Reading a minibinder's interface with FlgN

A lone glycine sits among the leucines, alanines and arginines of a helical site on FlgN, a protein from Sphingomonadaceae, here the target of a 73-residue minibinder. All structures and binding effects below are computed, not measured, and may be mistaken.

Target sequence: MTPTVAGMRIARSVTAFETELDNLLAKSGQLLAEVAHARAATGVEAHTMQQPLARVANVQRALVGARSELMRAHRDLSNLAQKMDLGVICPEAAKLNDSAPHLDGVAAITA

Starting binder: SEFGMSKEQMREFVKAQYELAKFIAPENSEEIEKLYQIAMDIIDDDDDDDDDDKLQKVLTIVVKMLDLMFPPQ

Modelled complex:
Amino acid sequence: MTPTVAGMRIARSVTAFETELDNLLAKSGQLLAEVAHARAATGVEAHTMQQPLARVANVQRALVGARSELMRAHRDLSNLAQKMDLGVICPEAAKLNDSAPHLDGVAAITA
Amino acid sequence: SEFGMSKEQMREFVKAQYELAKFIAPENSEEIEKLYQIAMDIIDDDDDDDDDDKLQKVLTIVVKMLDLMFPPQ
């Protein structure tokens, strides 16, 4: 398998992963709305539903953070594939050296 | 974007989040309205280059709405 073919397969896999993650984001919004509407429909006091709603909101935050990290990984892998096609660095070293930390993505996940 | 939500899907997602935020945290309606307008401006920016992830910028705004609904612990 050539680096170009490997890069194309990775890009296809990342695109498929992003699609599923976007579907989960949509579902997280639906779940949050369902819990909020159930509070209104059952007449429970607002403070009773605070914890369940907060937990679902935390799931949605985590999904947004995961998407941010996935997009950063996609960019890093694309840059790596391009460098390998140009012969700038060896494939084994490229795997190890271009994974700079994405502090913004980590902060979003831990918030 | 060819990898994610279309502009219309982004608008529907942001609108749903906006309506939920106003329902849950009506006391923050002024800030929620500002965040909605920022998100819509990002979505509608036809001069924006496709090399930036528009959806990720929009999702950052959505997280700010979540923080108004449920402040981080």
């Amino acid at each position: 398998m050539t680096p170009t073919v490997a890069g194309m397969r990775i890009a296809r896999s990342v695109t498929a992963f992003e699609t599923e993650l976007d579907n989960l984001l949509a579902k997280s919004g639906q779940l949050l709305a369902e819990v909020a509407h159930a509070r209104a429909a059952t007449g429970v006091e607002a403070h009773t539903m605070q914890q369940p709603l907060a937990r679902v909101a935390n799931v949605q935050r985590a999904l947004v953070g995961a998407r941010s990290e996935l997009m950063r990984a996609h960019r890093d892998l694309s840059n790596l594939a391009q460098k390998m096609d140009l012969g700038v660095i060896c494939p084994e070293a490229a795997k190890l050296n271009d994974s700079a930390p994405h502090l913004d993505g980590v902060a979003a996940i831990t918030a | 974007s060819e990898f994610g939500m279309s502009k219309e899907q982004m608008r529907e997602f942001v609108k749903a989040q906006y309506e939920l935020a106003k329902f849950i945290a009506p006391e923050n309606s002024e800030e929620i309205e500002k965040l909605y307008q920022i998100a819509m401006d990002i979505i509608d920016d036809d001069d924006d280059d496709d090399d930036d992830d528009k959806l990720q910028k929009v999702l950052t705004i959505v997280v700010k709405m979540l923080d108004l609904m449920f402040p981080p612990q």

Every change is to the binder. Each variant is built on and compared with the template, the best design so far.

Q: Consider L55N with L66Y. Does the pair raise, lower or preserve predicted binding?

A: It lowers it sharply, leaving no reliable pose. In binder helix 3, L55 rests on target R67, and L66 on target A57, Q60 and R61. Polar asparagine may pack poorly and tyrosine may be too bulky, but their effects cannot be separated.

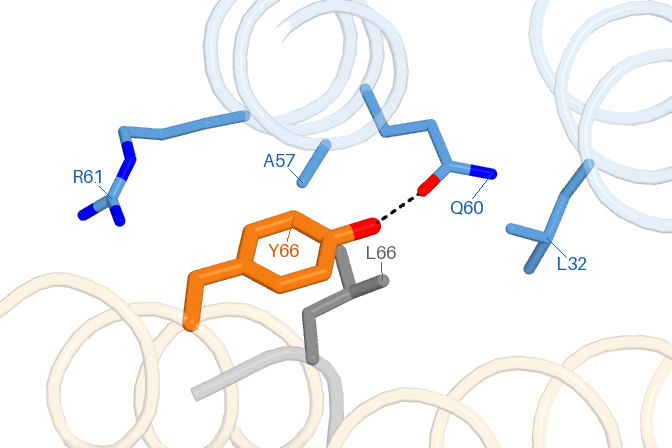
L66Y near target A57, Q60 and R61, with the old side chain gray, the new one orange and target residues blue. Dashes in these pictures mark polar contacts in a single prediction; the text counts only contacts that most of the models share.

Q: How does D67Y compare with the template in predicted affinity?

A: It falls far short. The binder's D67, in helix 3, forms a salt bridge with target R61. Neutral tyrosine cannot replace that charge pairing, which may be why no dependable pose emerges.

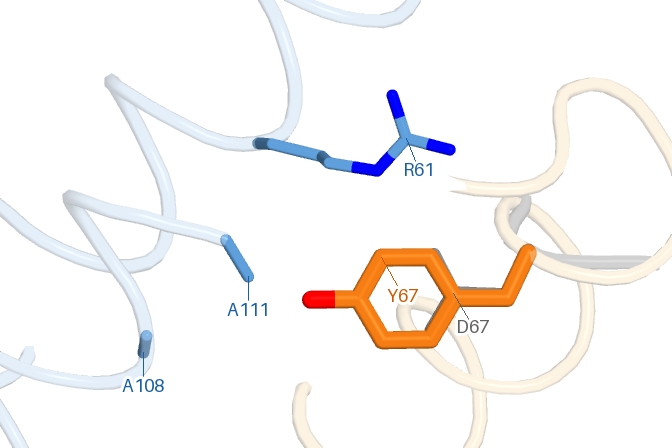
D67Y, overlaid on the template's pose, with target R61.

Q: Does F70Y affect modelled binding?

A: It seems to: binding weakens. The binder's loop residue F70 lies against target L32, L53 and A57. The variant's placement is uncertain, but an added hydroxyl plausibly suits this nonpolar patch badly.

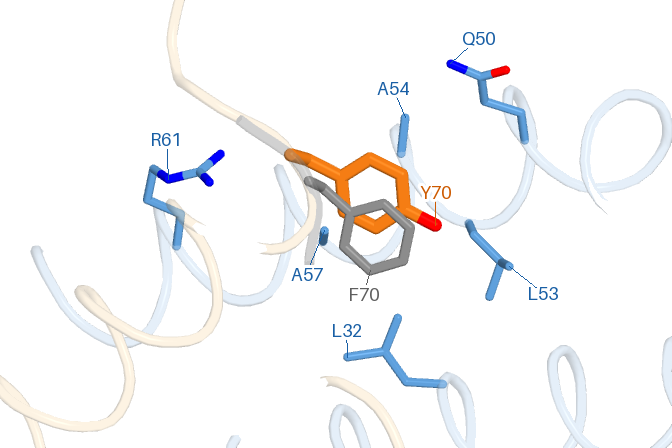
F70Y with target L32, L53 and A57.

Q: With L59N and D67E, would the binder be expected to hold on more firmly?

A: No, far less firmly, and without a convincing pose. The binder's L59 covers target L25, V64 and R67. Asparagine makes that spot polar, while glutamate keeps the charge facing target R61 but lengthens its reach. Either could be responsible.

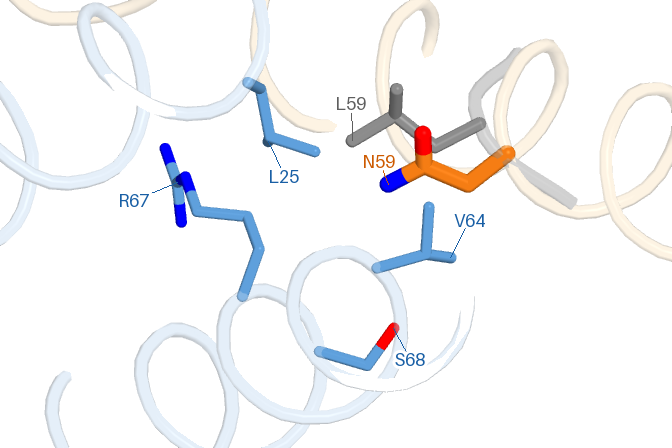
L59N with target L25, V64 and R67.

Q: Does D52S weaken or strengthen the predicted grip?

A: It strengthens it, and joins the template. In binder helix 3, aspartate has no lasting target contact. Serine hydrogen-bonds to target E18 and R67, with a backbone bond to R67 too. A small neutral hydroxyl probably fits better near both charges. The binder's F70 also gains target Q50, while its L59 leaves target R67.

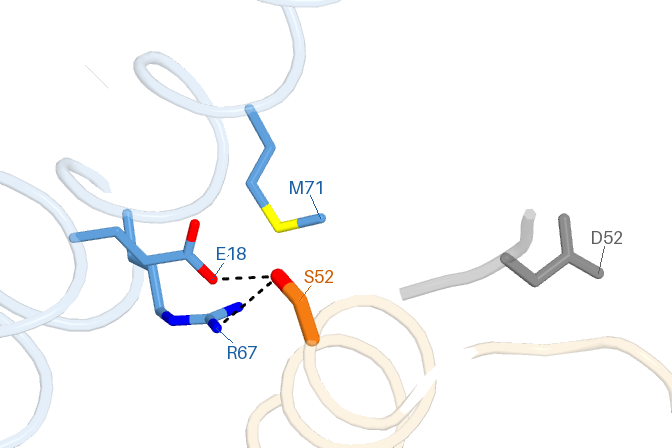
D52S, with the two binders superimposed, near target E18 and R67.

Q: What would you expect F13L to do to binding?

A: Probably strengthen it, so it is carried forward. In binder helix 1, phenylalanine contacts target L25 and A26, whereas leucine settles over target G29. The smaller side chain may let the helix nestle closer: binder Q9 now meets target A26, and binder A16 meets target L32 and A33. A few contacts lapse, including binder S52's bond to target E18.

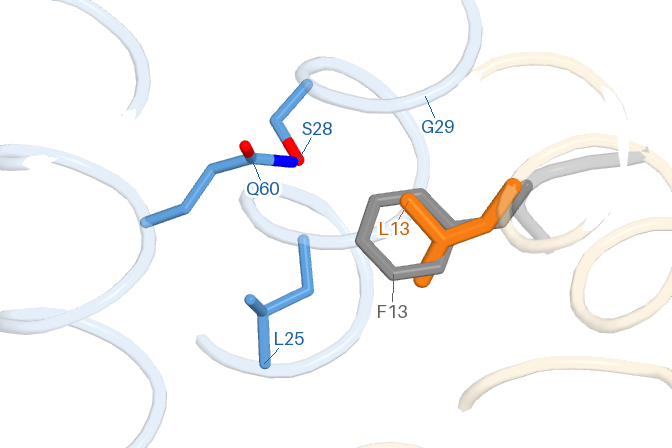
F13L, with the two binders superimposed, near target L25 and G29.

Q: Consider A16D. Does it raise, lower or preserve computed binding?

A: It lowers it greatly. The binder's A16 fits against target L32 and A33, but aspartate only grazes A33, and binder L13 loses target G29. This tight, nonpolar spot seems ill suited to a charge.

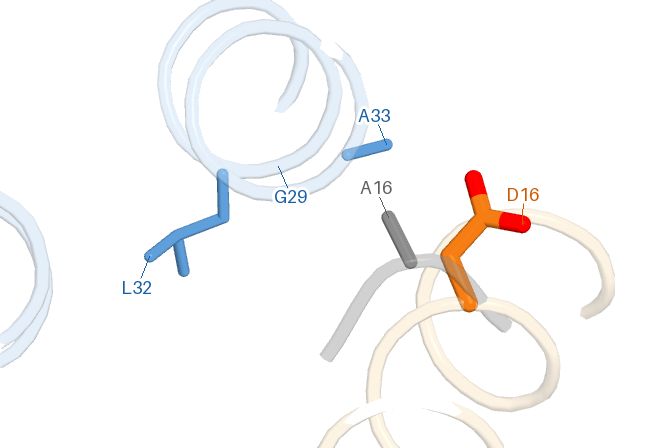
A16D with target G29, L32 and A33.

Q: How does L20A compare with the template in predicted affinity?

A: It falls short. From binder helix 1, L20 spans target L32, V35, A36 and L53. Alanine reaches only L32, presumably leaving the hydrophobic patch underfilled.

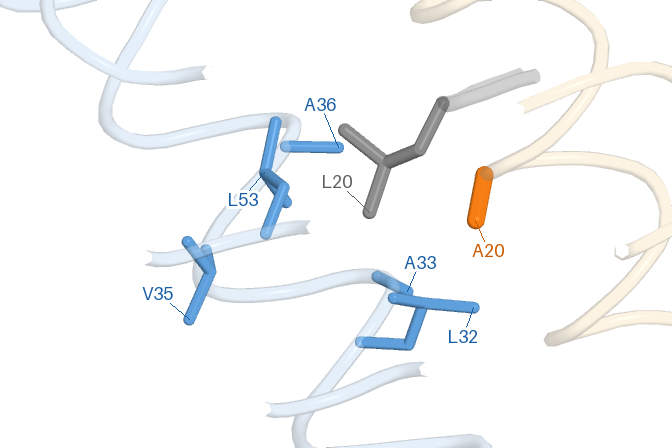
L20A with target L32, V35, A36 and L53.

Q: Does combining L20F and S52Q affect modelled binding?

A: Apparently so: binding weakens. Phenylalanine keeps target L32 and L53 but loses V35 and A36. Glutamine gives up serine's hydrogen bonds, merely brushing target R67 and M71. Both larger side chains seem to fit less well, though neither is tested alone.

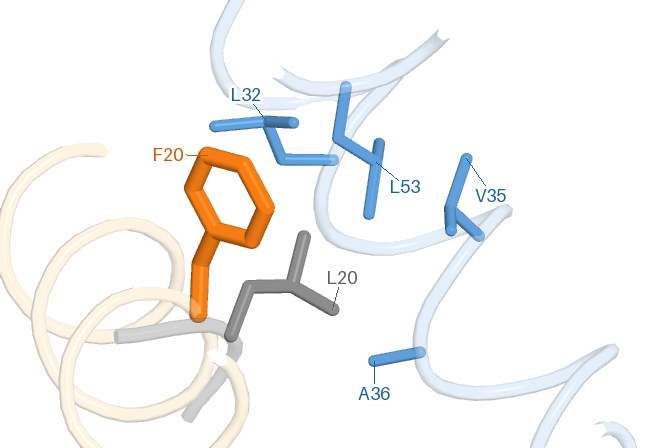
L20F with target L32, V35, A36 and L53.

Q: With L13E and L66K, would the binder be expected to hold on more firmly?

A: No, much less firmly, with no trustworthy pose. Both changes put charges where leucines pack, one over target G29 and one against target A57 and R61. Lysine might also repel that arginine, but the blame cannot be divided.

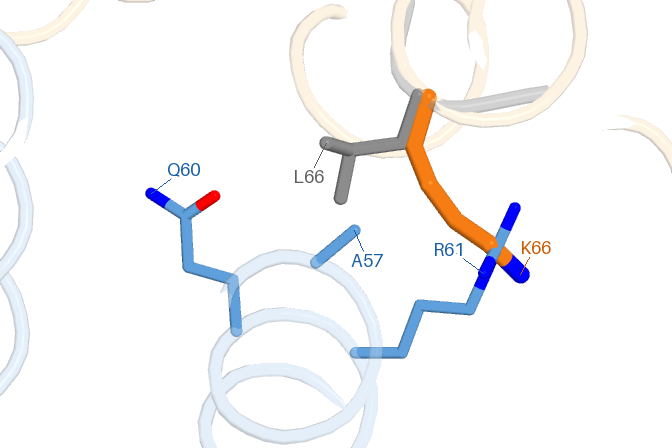
L66K, overlaid on the template's pose, with target A57, Q60 and R61.

Q: Does F23I weaken or strengthen the predicted grip?

A: It weakens it. In binder helix 1, F23 spreads across target R39, E45, A46 and M49, while isoleucine here only skims R39. Binder Q9, L13 and A16 also lose contacts, suggesting that the helix sits less snugly in this variant.

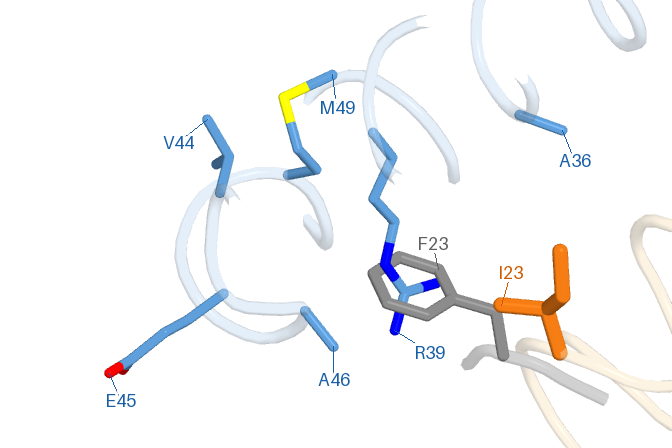
F23I with target R39, E45, A46 and M49.

Q: What would you expect V62I to do to binding?

A: Probably nothing, and the template stays. In binder helix 3, V62 makes no consistent target contact, and isoleucine just brushes target Q60. Gains and losses elsewhere appear to cancel.

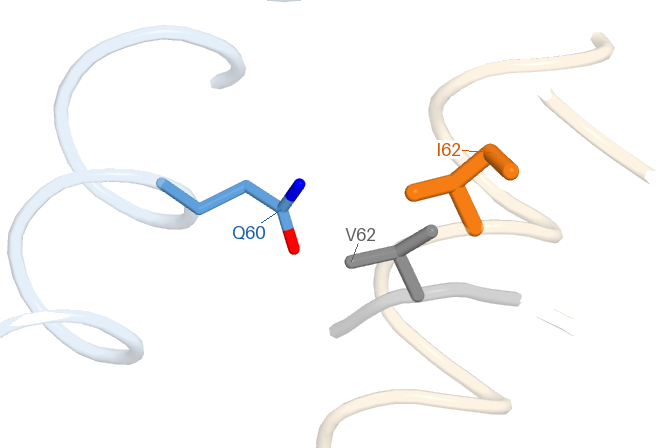
V62I with target Q60.

Q: Consider G4K. Does it raise, lower or preserve predicted binding?

A: It lowers it. The binder's loop glycine lightly touches target T19 and D22, and lysine finds no stable partner, even with acidic D22 nearby. Binder F3 gains contacts and Q9 loses one, so the contacts do not clearly explain the drop.

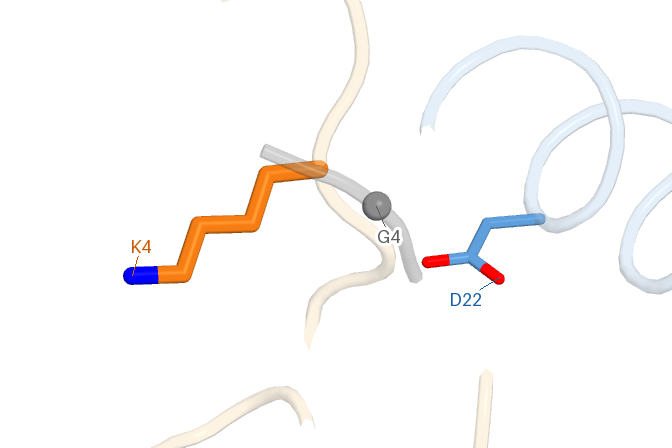
G4K with target D22.

Q: How does F3I with Q56E compare with the template in computed affinity?

A: It falls far short, and the pose moves. The binder's F3 loses its faint touch on target T19. In helix 3, Q56 hydrogen-bonds to target R67 and S68; glutamate keeps contact with target M71 but trades those bonds for a salt bridge to target R72. That trade may be costly, though F3I could contribute.

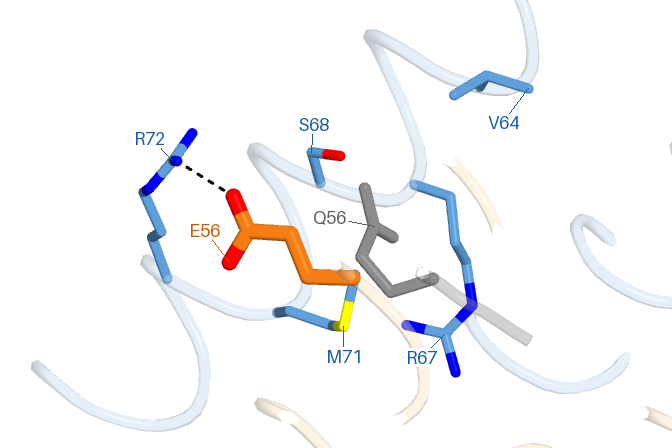
Q56E with target R67, S68, M71 and R72.

Q: Does pairing S52D with K64E affect modelled binding?

A: It seems to: binding weakens. The binder shifts, and aspartate swaps serine's bonds to target R67 for contact with target M71 and a salt bridge to target R75. Binder position 64 has no regular partner either way. The result fits the earlier preference for serine, though K64E may matter too.

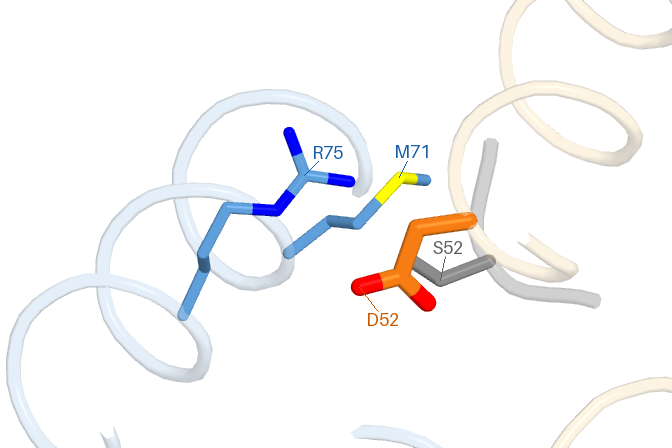
S52D, with the two binders superimposed, near target M71 and R75.

Q: With Q17L, would the binder be expected to hold on more firmly?

A: No, far less firmly. Q17 in binder helix 1 hydrogen-bonds to target Q60. Leucine's side chain cannot, and the lack of a reliable pose suggests that this bond helps position the binder.

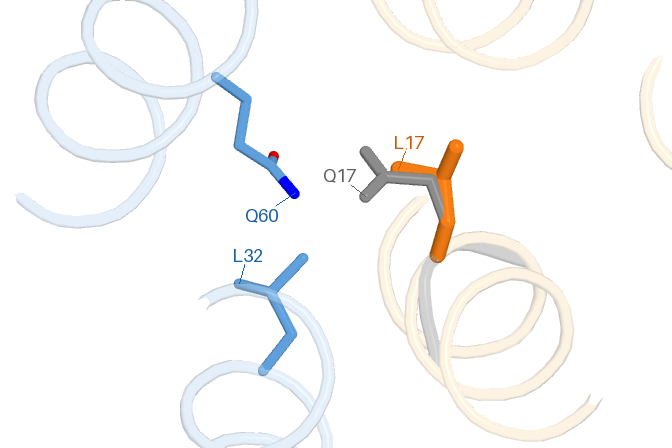
Q17L, overlaid on the template's pose, with target L32 and Q60.

Q: Does Q56R weaken or strengthen the predicted grip?

A: It weakens it greatly. Arginine still rests on target M71, but the hydrogen bonds to target R67 and S68 vanish and the binder moves. Both replacements of binder Q56 lose these bonds, pointing to a need for its neutral amide.

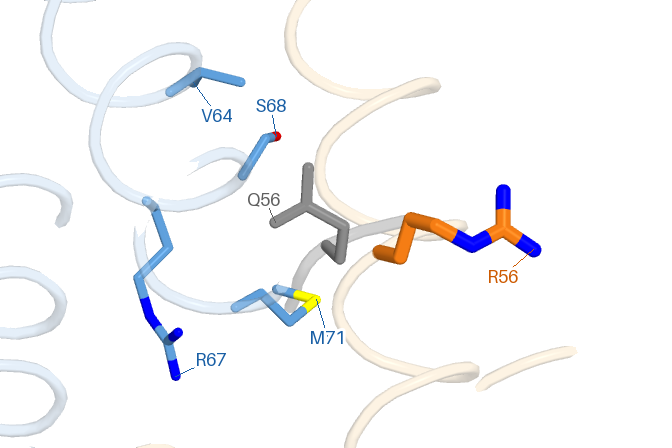
Q56R with target R67, S68 and M71.

Q: What would you expect F23I together with L66I to do to binding?

A: Probably strengthen it, and both changes are kept. Binder I23 contacts target R39 and A46, less than phenylalanine covers. Binder I66 retains target A57 and R61 and adds Q60, though leucine's backbone bond to R61 goes. Since F23I alone does worse, L66I makes the difference in this background, perhaps by seating the binder better. Its effect alone is untested.

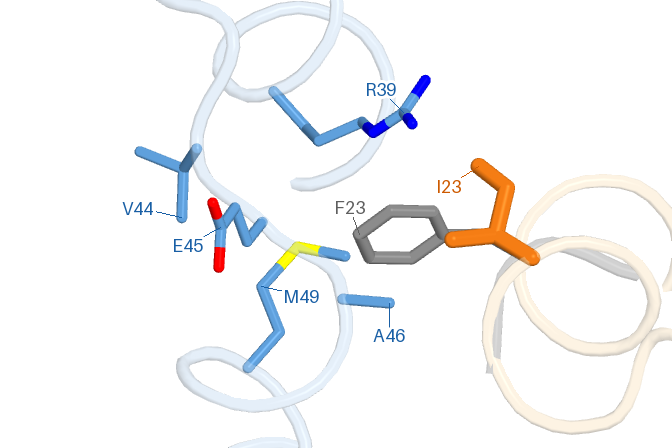
F23I with target R39, A46 and M49.

This variant is the best overall. With F13L, F23I, D52S and L66I, it has a confidently modelled interface and is predicted to bind far better than the starting design.

Final binder: SEFGMSKEQMRELVKAQYELAKIIAPENSEEIEKLYQIAMDIIDDDDDDDDSDKLQKVLTIVVKMIDLMFPPQ

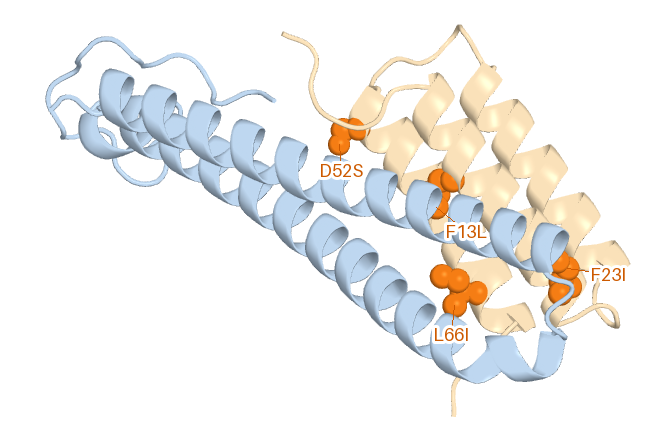
The final complex, with the target pale blue, the binder pale orange and side chains that differ from the start as orange spheres.

The predictions favor a binder that lays well-sized nonpolar side chains along the target's helices. In binder helix 1, that means leucine at 13 over target G29, alanine at 16 against target L32 and A33, and leucine at 20 across target L32, V35, A36 and L53. Binder F70 suits the patch around target L53 and A57, and isoleucine is favored at binder 23 and 66 as a pair. Binder L55 and L59 add packing near target R67 and V64, though neither is changed alone.

The favored polar partners are specific: binder Q17 for target Q60, S52 for target R67, Q56 for target R67 and S68, and D67 for target R61. The predictions discourage putting charges or polar groups on the nonpolar patches, shrinking binder L20, and giving up these hydrogen bonds, even for a new salt bridge.